# Shaping a minibinder against the copper chaperone PCu(A)C

The target is the copper chaperone PCu(A)C from Erythrobacteraceae: MGDGIFRLVGGTLALLAMMAVPSAAHHSFAMFDGEREIELAGTVREFQWANPHTWVQLDVTANGRSTMWSIEGRSPNVLARRGWNRLTLRPGDRVTLTVHPLKDGRPGGAIISVRFADGRVLNADTPTAVDTNEEGPR

The starting binder is a helical miniprotein of 70 residues: GLEEVIKKLEEMAKNFSDDQKKQAKKVIEYMKKLGKKKLTDKDLDYIDDELEDLPGIPQDVFGAVAKAAQ

In silico complex, binder last:
Amino acid sequence: MGDGIFRLVGGTLALLAMMAVPSAAHHSFAMFDGEREIELAGTVREFQWANPHTWVQLDVTANGRSTMWSIEGRSPNVLARRGWNRLTLRPGDRVTLTVHPLKDGRPGGAIISVRFADGRVLNADTPTAVDTNEEGPR
Amino acid sequence: GLEEVIKKLEEMAKNFSDDQKKQAKKVIEYMKKLGKKKLTDKDLDYIDDELEDLPGIPQDVFGAVAKAAQ
């Protein structure tokens, strides 16, 4: 009973999810709710300084329970122009991230800014979905 | 400058799907229109954002954009 249900869910849902989401929409801003901003206070567990997107794994503890949030950032080039570098966030740092959360409610989002324990704020300036409707060169 | 970025992207685009070729062409034409102008952070953000959405862009292309910004 358990094995059959588990394998059916794993196999069928994975195929449907890949077909429904994979190509253009996965790597666009559309999965994030550009109309909402939330603050997440937590401990940095990992900061991935990589192309095409940076990532923060933030451990958010509320009511004695921990949830790992996966927060997408813009590319290293974009963040570097805003004063970020590969050492801006380190494992163990306590920070508050302002993010656009995922529309589907999973623990994730796109970073807008970080506030450090000393009160300093560093912008990542992820645009809203409304701001990115225009195409191409101007 | 951006000429290195343009050449690298044009070569890679030969292997893109038709839709990805259109996306690459738009950013290439944008870079060509900028030409010898001083690059603004807004120009560079647009270029980097478009590269973020294209498949399999290697680190040296992102590096070439960073170099052009200097």
């Amino acid at each position: 009973m358990g094995d059959g249900i588990f394998r059916l869910v794993g196999g069928t849902l994975a195929l449907l999810a890949m077909m429904a989401v994979p190509s253009a929409a996965h790597h666009s801003f559309a999965m994030f709710d550009g109309e909402r901003e939330i603050e997440l206070a937590g401990t940095v567990r990992e900061f991935q300084w990589a192309n095409p997107h940076t990532w923060v794994q933030l451990d958010v503890t509320a009511n004695g329970r921990s949830t790992m949030w996966s927060i997408e950032g813009r590319s290293p080039n974009v963040l570097a122009r805003r004063g970020w570098n590969r050492l801006t966030l380190r494992p163990g740092d306590r920070v508050t991230l302002t993010v656009h959360p995922l529309k589907d409610g999973r623990p994730g989002g796109a970073i807008i800014s970080v506030r450090f324990a000393d009160g300093r704020v560093l912008n990542a300036d992820t645009p809203t979905a409304v701001d990115t409707n225009e195409e191409g060169p101007r | 400058g951006l000429e290195e970025v343009i050449k690298k992207l044009e070569e890679m685009a030969k292997n893109f799907s038709d839709d990805q070729k259109k996306q690459a062409k738009k950013v290439i034409e944008y870079m060509k229109k900028l030409g010898k102008k001083k690059l603004t952070d807004k120009d560079l953000d647009y270029i980097d954002d478009e590269l973020e959405d294209l498949p399999g862009i290697p680190q040296d292309v992102f590096g070439a954009v960073a170099k052009a910004a200097q």

The site on the target is rich in arginine. A helix presents N77, V78, R81 and R82, a strand adds R74, and loops supply N51, P52 and H53, the stretch around H27, and a tail ending in G136, P137 and R138. The binder meets this surface mainly with its acidic helix 3, supported by helices 2 and 4.

All structures and outcomes here are computed rather than measured, and real binding may differ. Each mutant is built on, and compared with, the best design so far, called the template.

## Helix 3 and the arginine patch

The first mutant, D45->F + D49->Y, replaces two helix 3 aspartates: D45 forms salt bridges with target R81 and R82, and D49 with target R74. The predicted outcome for engagement of the target is a large loss. The binder no longer settles into a reliable pose, probably because bulky neutral rings cannot replace the charge pairing, though the two swaps cannot be judged separately.

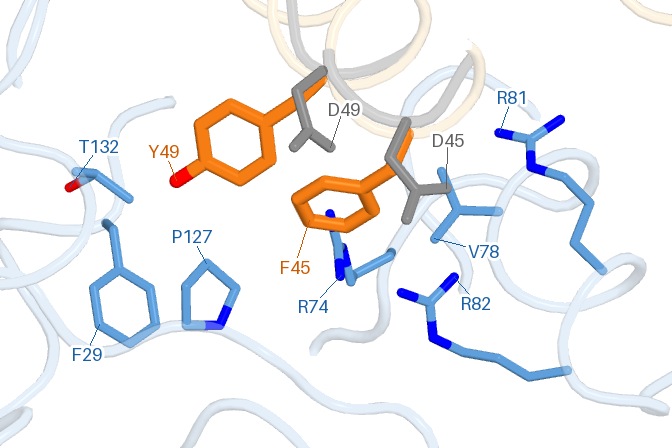
D45->F + D49->Y laid onto the template's pose near target R74, R81 and R82, with old side chains gray, new ones orange and target residues blue. Here and below, any dashes link polar atoms that lie close in one sampled model; a bond that most other predictions lack is treated as absent in the text.

Y46->L changes a helix 3 tyrosine that rests on G136 in the target's tail. The swap has essentially no effect on predicted binding and is not kept. Leucine lies against target G136 and P137, and binder D49 gains a salt bridge to target R138. An aliphatic side chain seems able to stand in for the ring here.

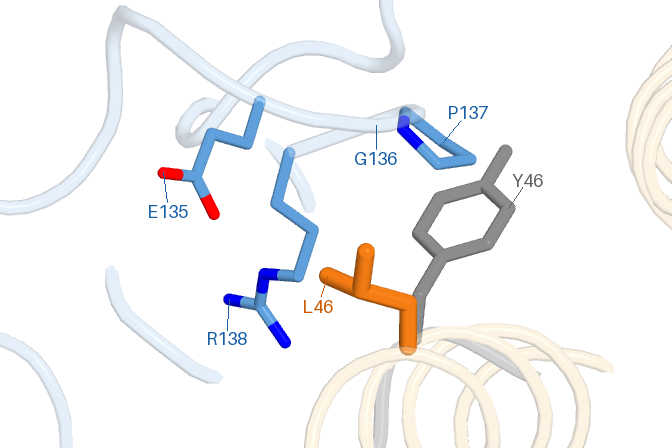
Y46->L beside target G136, P137 and R138, with the old binder laid onto the new pose.

In K26->T + E52->L, the helix 2 lysine has no lasting partner, whereas E52 on helix 3 sits against target P52, H53 and S75 and hydrogen-bonds to the serine's side chain and backbone. The short version: much worse predicted binding. No dependable docking emerges. Leucine's inability to make those hydrogen bonds is the likelier cause, although K26->T may contribute.

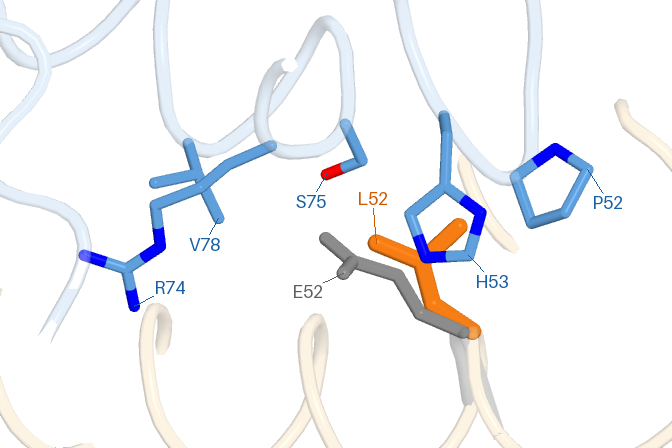
E52->L laid onto the template's pose, near target P52, H53 and S75.

D41->E + D49->N lengthens a helix 3 acid that leans on target R81 and neutralizes the one paired with target R74. Grafting the pair onto the template leaves its modelled grip about unchanged, so the template stays. E41 only grazes R81, and N49 brushes target R74 and T132. New contacts may compensate: binder E52 pairs with R74, while binder L34 and K38 reach target R138.

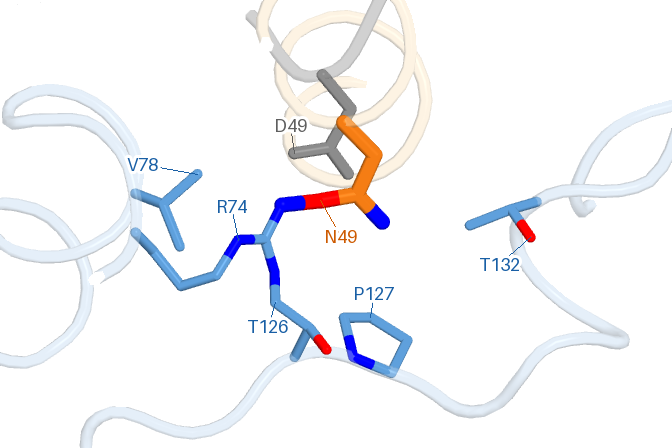
D49->N with target R74, V78, P127 and T132.

D49->S + Q59->W alters the same partner of target R74, along with a helix 4 glutamine that touches and hydrogen-bonds to target N51. The computed outcome for engagement is a large loss. Serine scarcely reaches R74, which again pairs with binder E52, and tryptophan spreads over target W49, A50, N51 and P76. The broader packing apparently fails to repay the lost polar contacts, but either swap could be responsible.

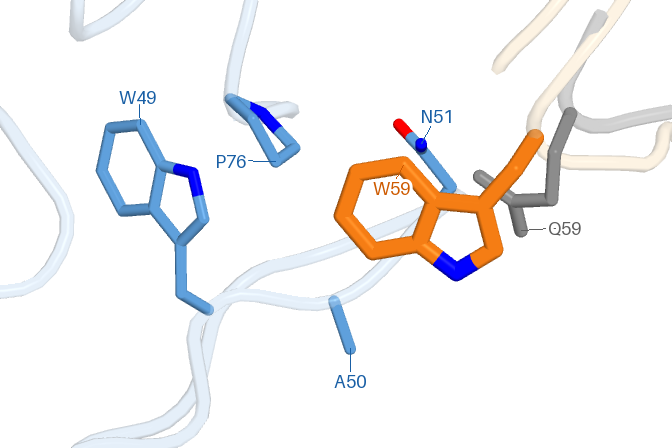
Q59->W with target W49, A50, N51 and P76.

D45->E adds one methylene to the acid bridging target R81 and R82. This sharply weakens predicted binding, and the binder cannot be placed with any certainty. Since the charge is preserved, the inference is that the position of the carboxylate matters in this pose.

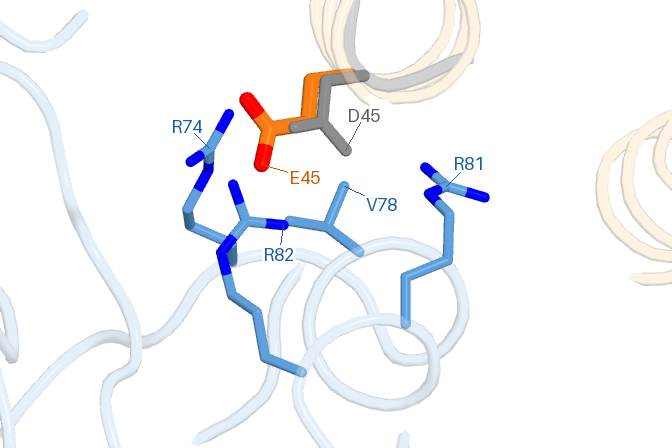
D45->E laid onto the template's pose, near target R74, R81 and R82.

L44->I concerns a helix 3 leucine that lies against target R81 and shares a backbone hydrogen bond with it. In short, binding is expected to be far worse. The mutant finds no convincing pose. Isoleucine branches closer to the backbone and is less favorable in a helix, either of which might disturb this particular arrangement around R81.

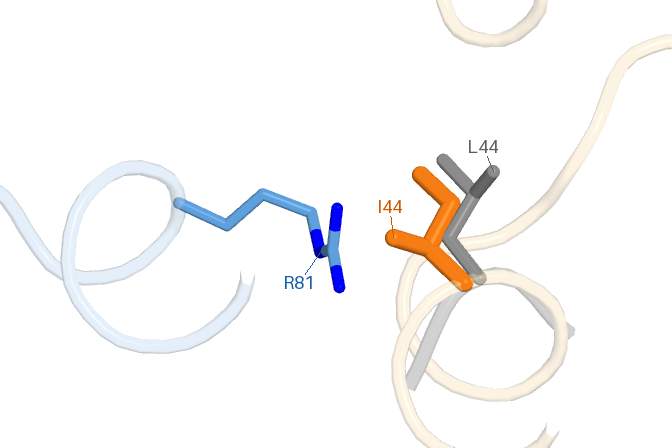
L44->I laid onto the template's pose, beside target R81.

## Helix 4 and the target's asparagines

Q59->S shortens the glutamine that rests on target N51 and hydrogen-bonds to it. Putting it into the template leaves the predicted grip much as it was, and it is not carried forward. Serine still hydrogen-bonds to N51, though that packing is lost, as is the contact between binder Y46 and target G136. A small polar group appears sufficient.

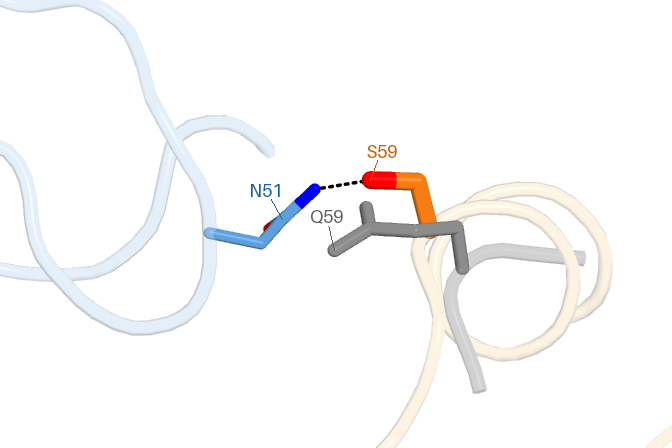
Q59->S beside target N51.

A66->F enlarges a helix 4 alanine that only just reaches target N77. The modelled outcome for engagement is a loss. Phenylalanine does pack against N77, so the contacts alone do not explain the result; a large nonpolar ring may simply be a poor neighbor for that amide.

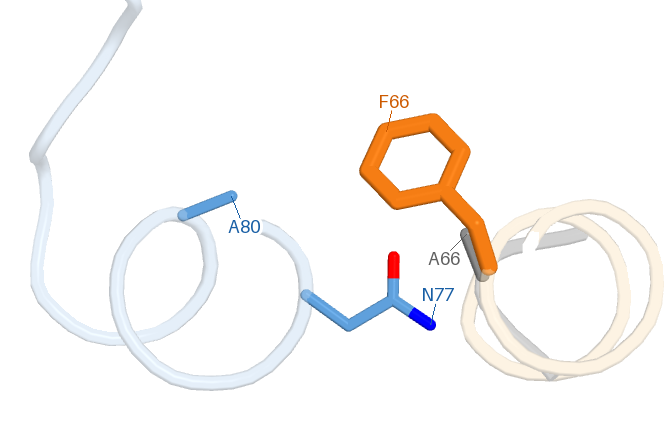
A66->F with target N77 and A80.

## Along helix 3, between the target's loops and helix

D53->Q removes a charge from helix 3 where it lightly touches target H27 and S28. The swap improves predicted binding, and this mutant becomes the template. Glutamine itself only skims target H26, H27 and S28. The gains appear at target R138, which now packs with binder L34 and makes backbone hydrogen bonds with binder K33 and K38. The benefit therefore looks indirect, perhaps through better seating of the tail.

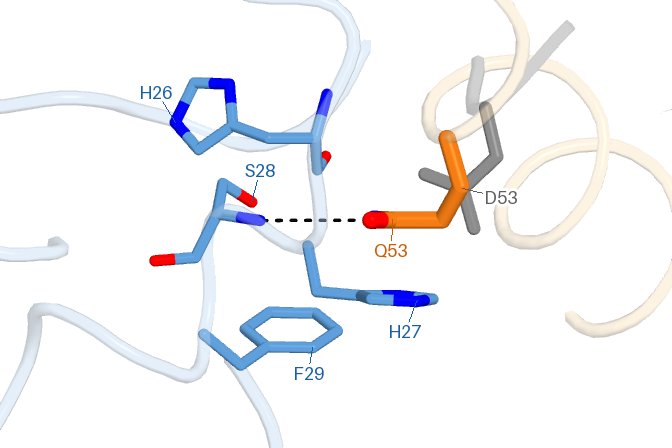
D53->Q with target H26, H27, S28 and F29.

D41->E now comes alone, at an aspartate that makes only glancing contact with target R81 in this template. The short version: far worse computed binding, with no well-defined pose. So slight a contact does not explain the drop. The same swap is tolerated alongside D49->N in the starting design, which suggests that its effect depends on context.

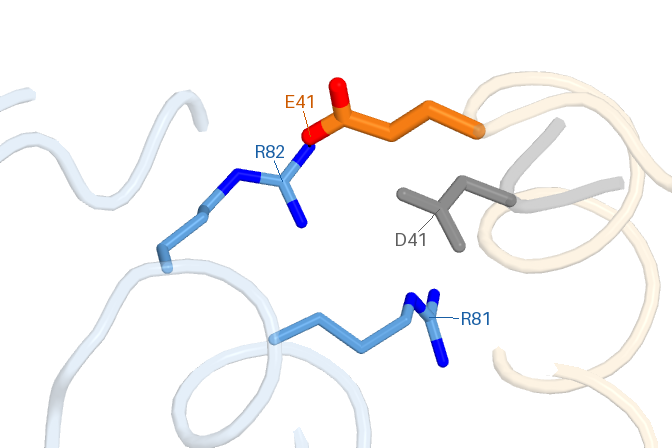
D41->E with target R81 and R82.

In Y46->H + D49->N, the tyrosine covers target G136 and P137 and hydrogen-bonds to the backbone of target E134, while the aspartate pairs with target R74. Grafting both swaps onto the template loosens its predicted grip. The pose shifts, leaving H46 just brushing target V130 and N49 hydrogen-bonded to R74. Binder D41 and E52 gain arginine contacts, but binder Y30 and K33 let go of the tail, which plausibly costs more.

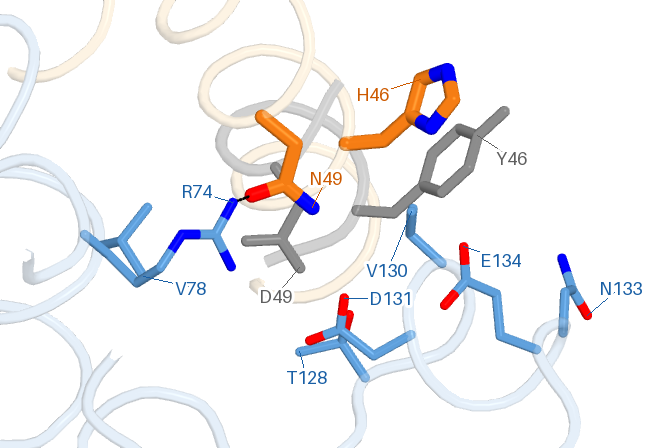
Y46->H + D49->N with target R74, V130 and E134.

Y30->R + D49->F replaces a helix 2 tyrosine lying on target G136 and P137, together with the acid facing target R74. The expected outcome for engagement is a large loss. The binder moves, and F49 packs against target F29 and R74, while binder D45 and E52 also engage R74. Binder R30, however, finds no stable partner, and binder K33, L34 and K38 all lose target R138. Release of the tail is again a likely cause, though neither swap is isolated.

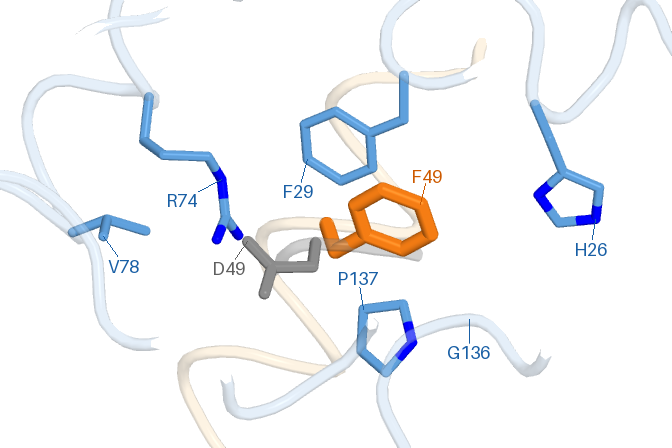
D49->F with target F29, R74 and V78.

L44->I + E52->S changes the leucine against target R81 and the glutamate against target P52 and H53. The pair weakens modelled binding. I44 still touches R81 but lacks the backbone hydrogen bond, while S52 touches P52 and makes a backbone hydrogen bond with H53. Binder D48 also loses its salt bridge to R81, and the poorer hold on that arginine may outweigh new packing by binder D45 and D49.

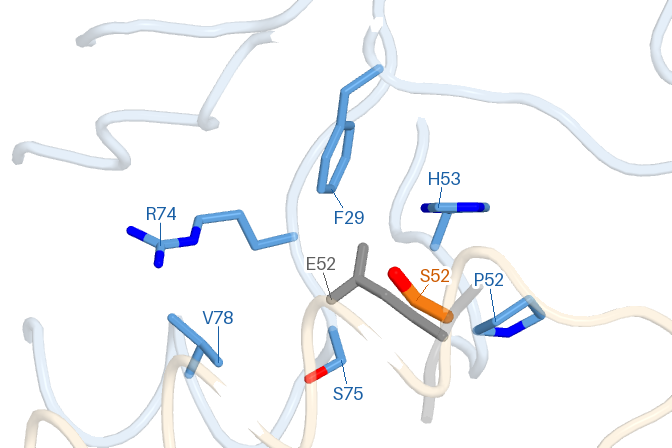
E52->S with target P52, H53 and S75.

## The binder's loop, helix 3 and the target's tail

K37->D + D48->N reverses a loop charge that sits near the likewise positive target R138. It also neutralizes a helix 3 acid that contacts target N77 and V78, hydrogen-bonding to the former, and forms a salt bridge with target R81. In short, predicted binding is better, and this mutant becomes the template.

D37 now pairs with R138, and the pose shifts so that N48 rests on target P52. Target R81 leaves binder L44 and D45 for a backbone hydrogen bond with binder L39 and a salt bridge with binder D41, which also meets target V78. Turning repulsion into attraction is an appealing explanation, but freeing R81 from D48 could matter too, so the credit belongs to the pair.

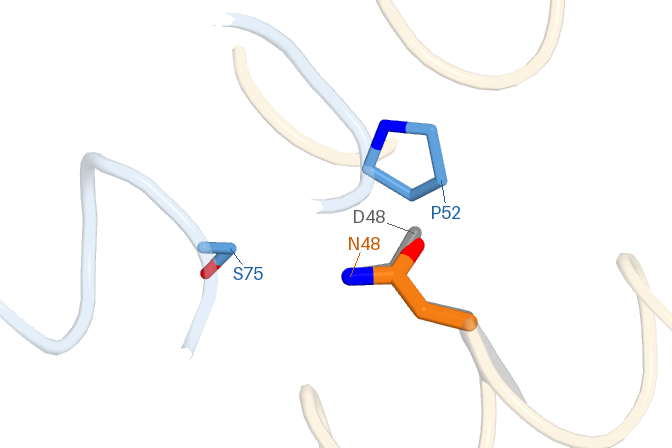
D48->N near target P52 and S75, with the old binder laid onto the new pose.

Y46->E puts an acid in place of the ring covering target G136 and P137. Grafting it onto the template greatly loosens the computed grip. Glutamate holds no persistent contact, the pose changes, and binder Y30 loses the tail as well. Glycine and proline offer a carboxylate no complementary charge, so this spot probably needs a nonpolar surface.

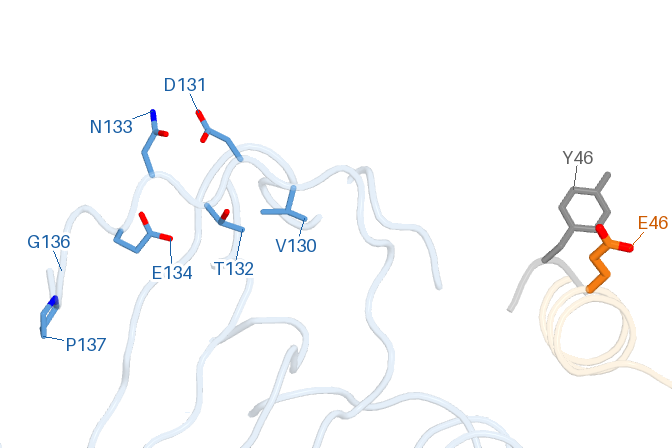
Y46->E with target E134, G136 and P137.

In L44->I + D49->N, the leucine now sits on target V78, and the aspartate only grazes target H27, S28, F29 and T132. The predicted outcome for engagement is no real change, and the template stays. I44 keeps V78, N49 packs against F29, and binder Y46 adds target V130. Isoleucine may be tolerated here because position 44 no longer holds target R81.

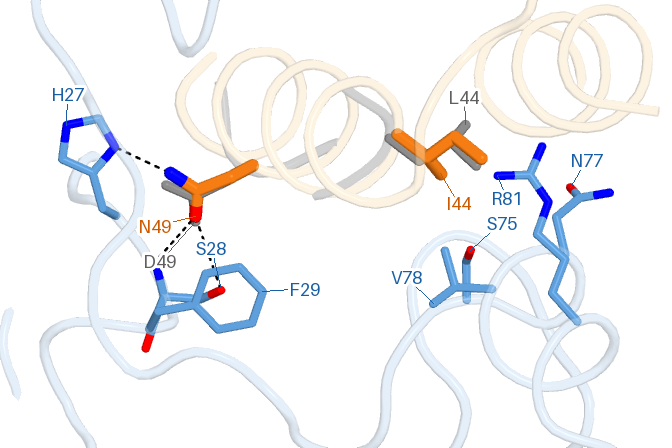
L44->I + D49->N with target H27, S28, F29 and V78.

D41->E + L44->I alters two residues that lie against target V78, with D41 also bridging target R81 and R82. Together they severely weaken predicted binding. Both new side chains keep V78, but E41 pairs with target R74 and R82, giving up R81, and binder A66 loses its backbone hydrogen bond to target N77. Since I44 is tolerated in the preceding mutant, suspicion falls on the longer acid, although this is not proof.

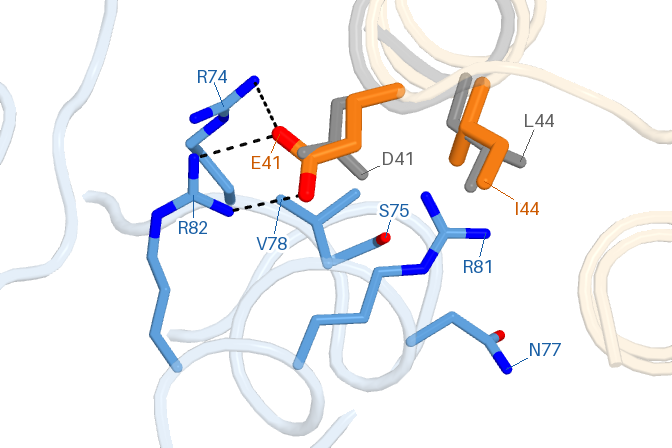
D41->E + L44->I with target R74, V78, R81 and R82.

## The assembled interface

The best design overall carries K37->D + D48->N + D53->Q: GLEEVIKKLEEMAKNFSDDQKKQAKKVIEYMKKLGKDKLTDKDLDYINDELEQLPGIPQDVFGAVAKAAQ

It is predicted to bind far better than the starting design, with a well-defined modelled interface.

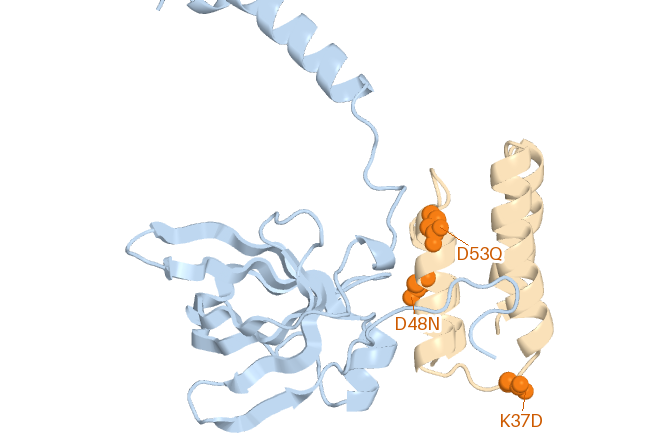
The final complex, with the target pale blue, the binder pale orange and the side chains changed by K37->D + D48->N + D53->Q as orange spheres.

The predictions favor a binder that places acids precisely against the target's arginines: D41 against R81 and R82, D45 against R74, and D37 and D43 against R138. They also favor a hold on the target's tail, with binder Y30 and Y46 covering G136 and P137, and binder K33, L34 and K38 securing R138. Leucine serves about as well as tyrosine at position 46 in the starting design. Elsewhere, binder L44 gives target V78 a nonpolar partner, binder E52 hydrogen-bonds to target H53, and binder F62 covers target N51 and P52. More negative charge is not always preferred, since the best design has neutral amides at positions 48 and 53.

The modelled results argue against lengthening the acids at binder positions 41 and 45, charging position 46, or putting a large ring at 66. Mutants that replace Y30 or E52, or add aromatic bulk at 45, 49 or 59, also fare poorly, though those swaps are seen only in pairs. Even a conservative swap needs judging in the current pose, because a shift of the binder can give the same position a different partner.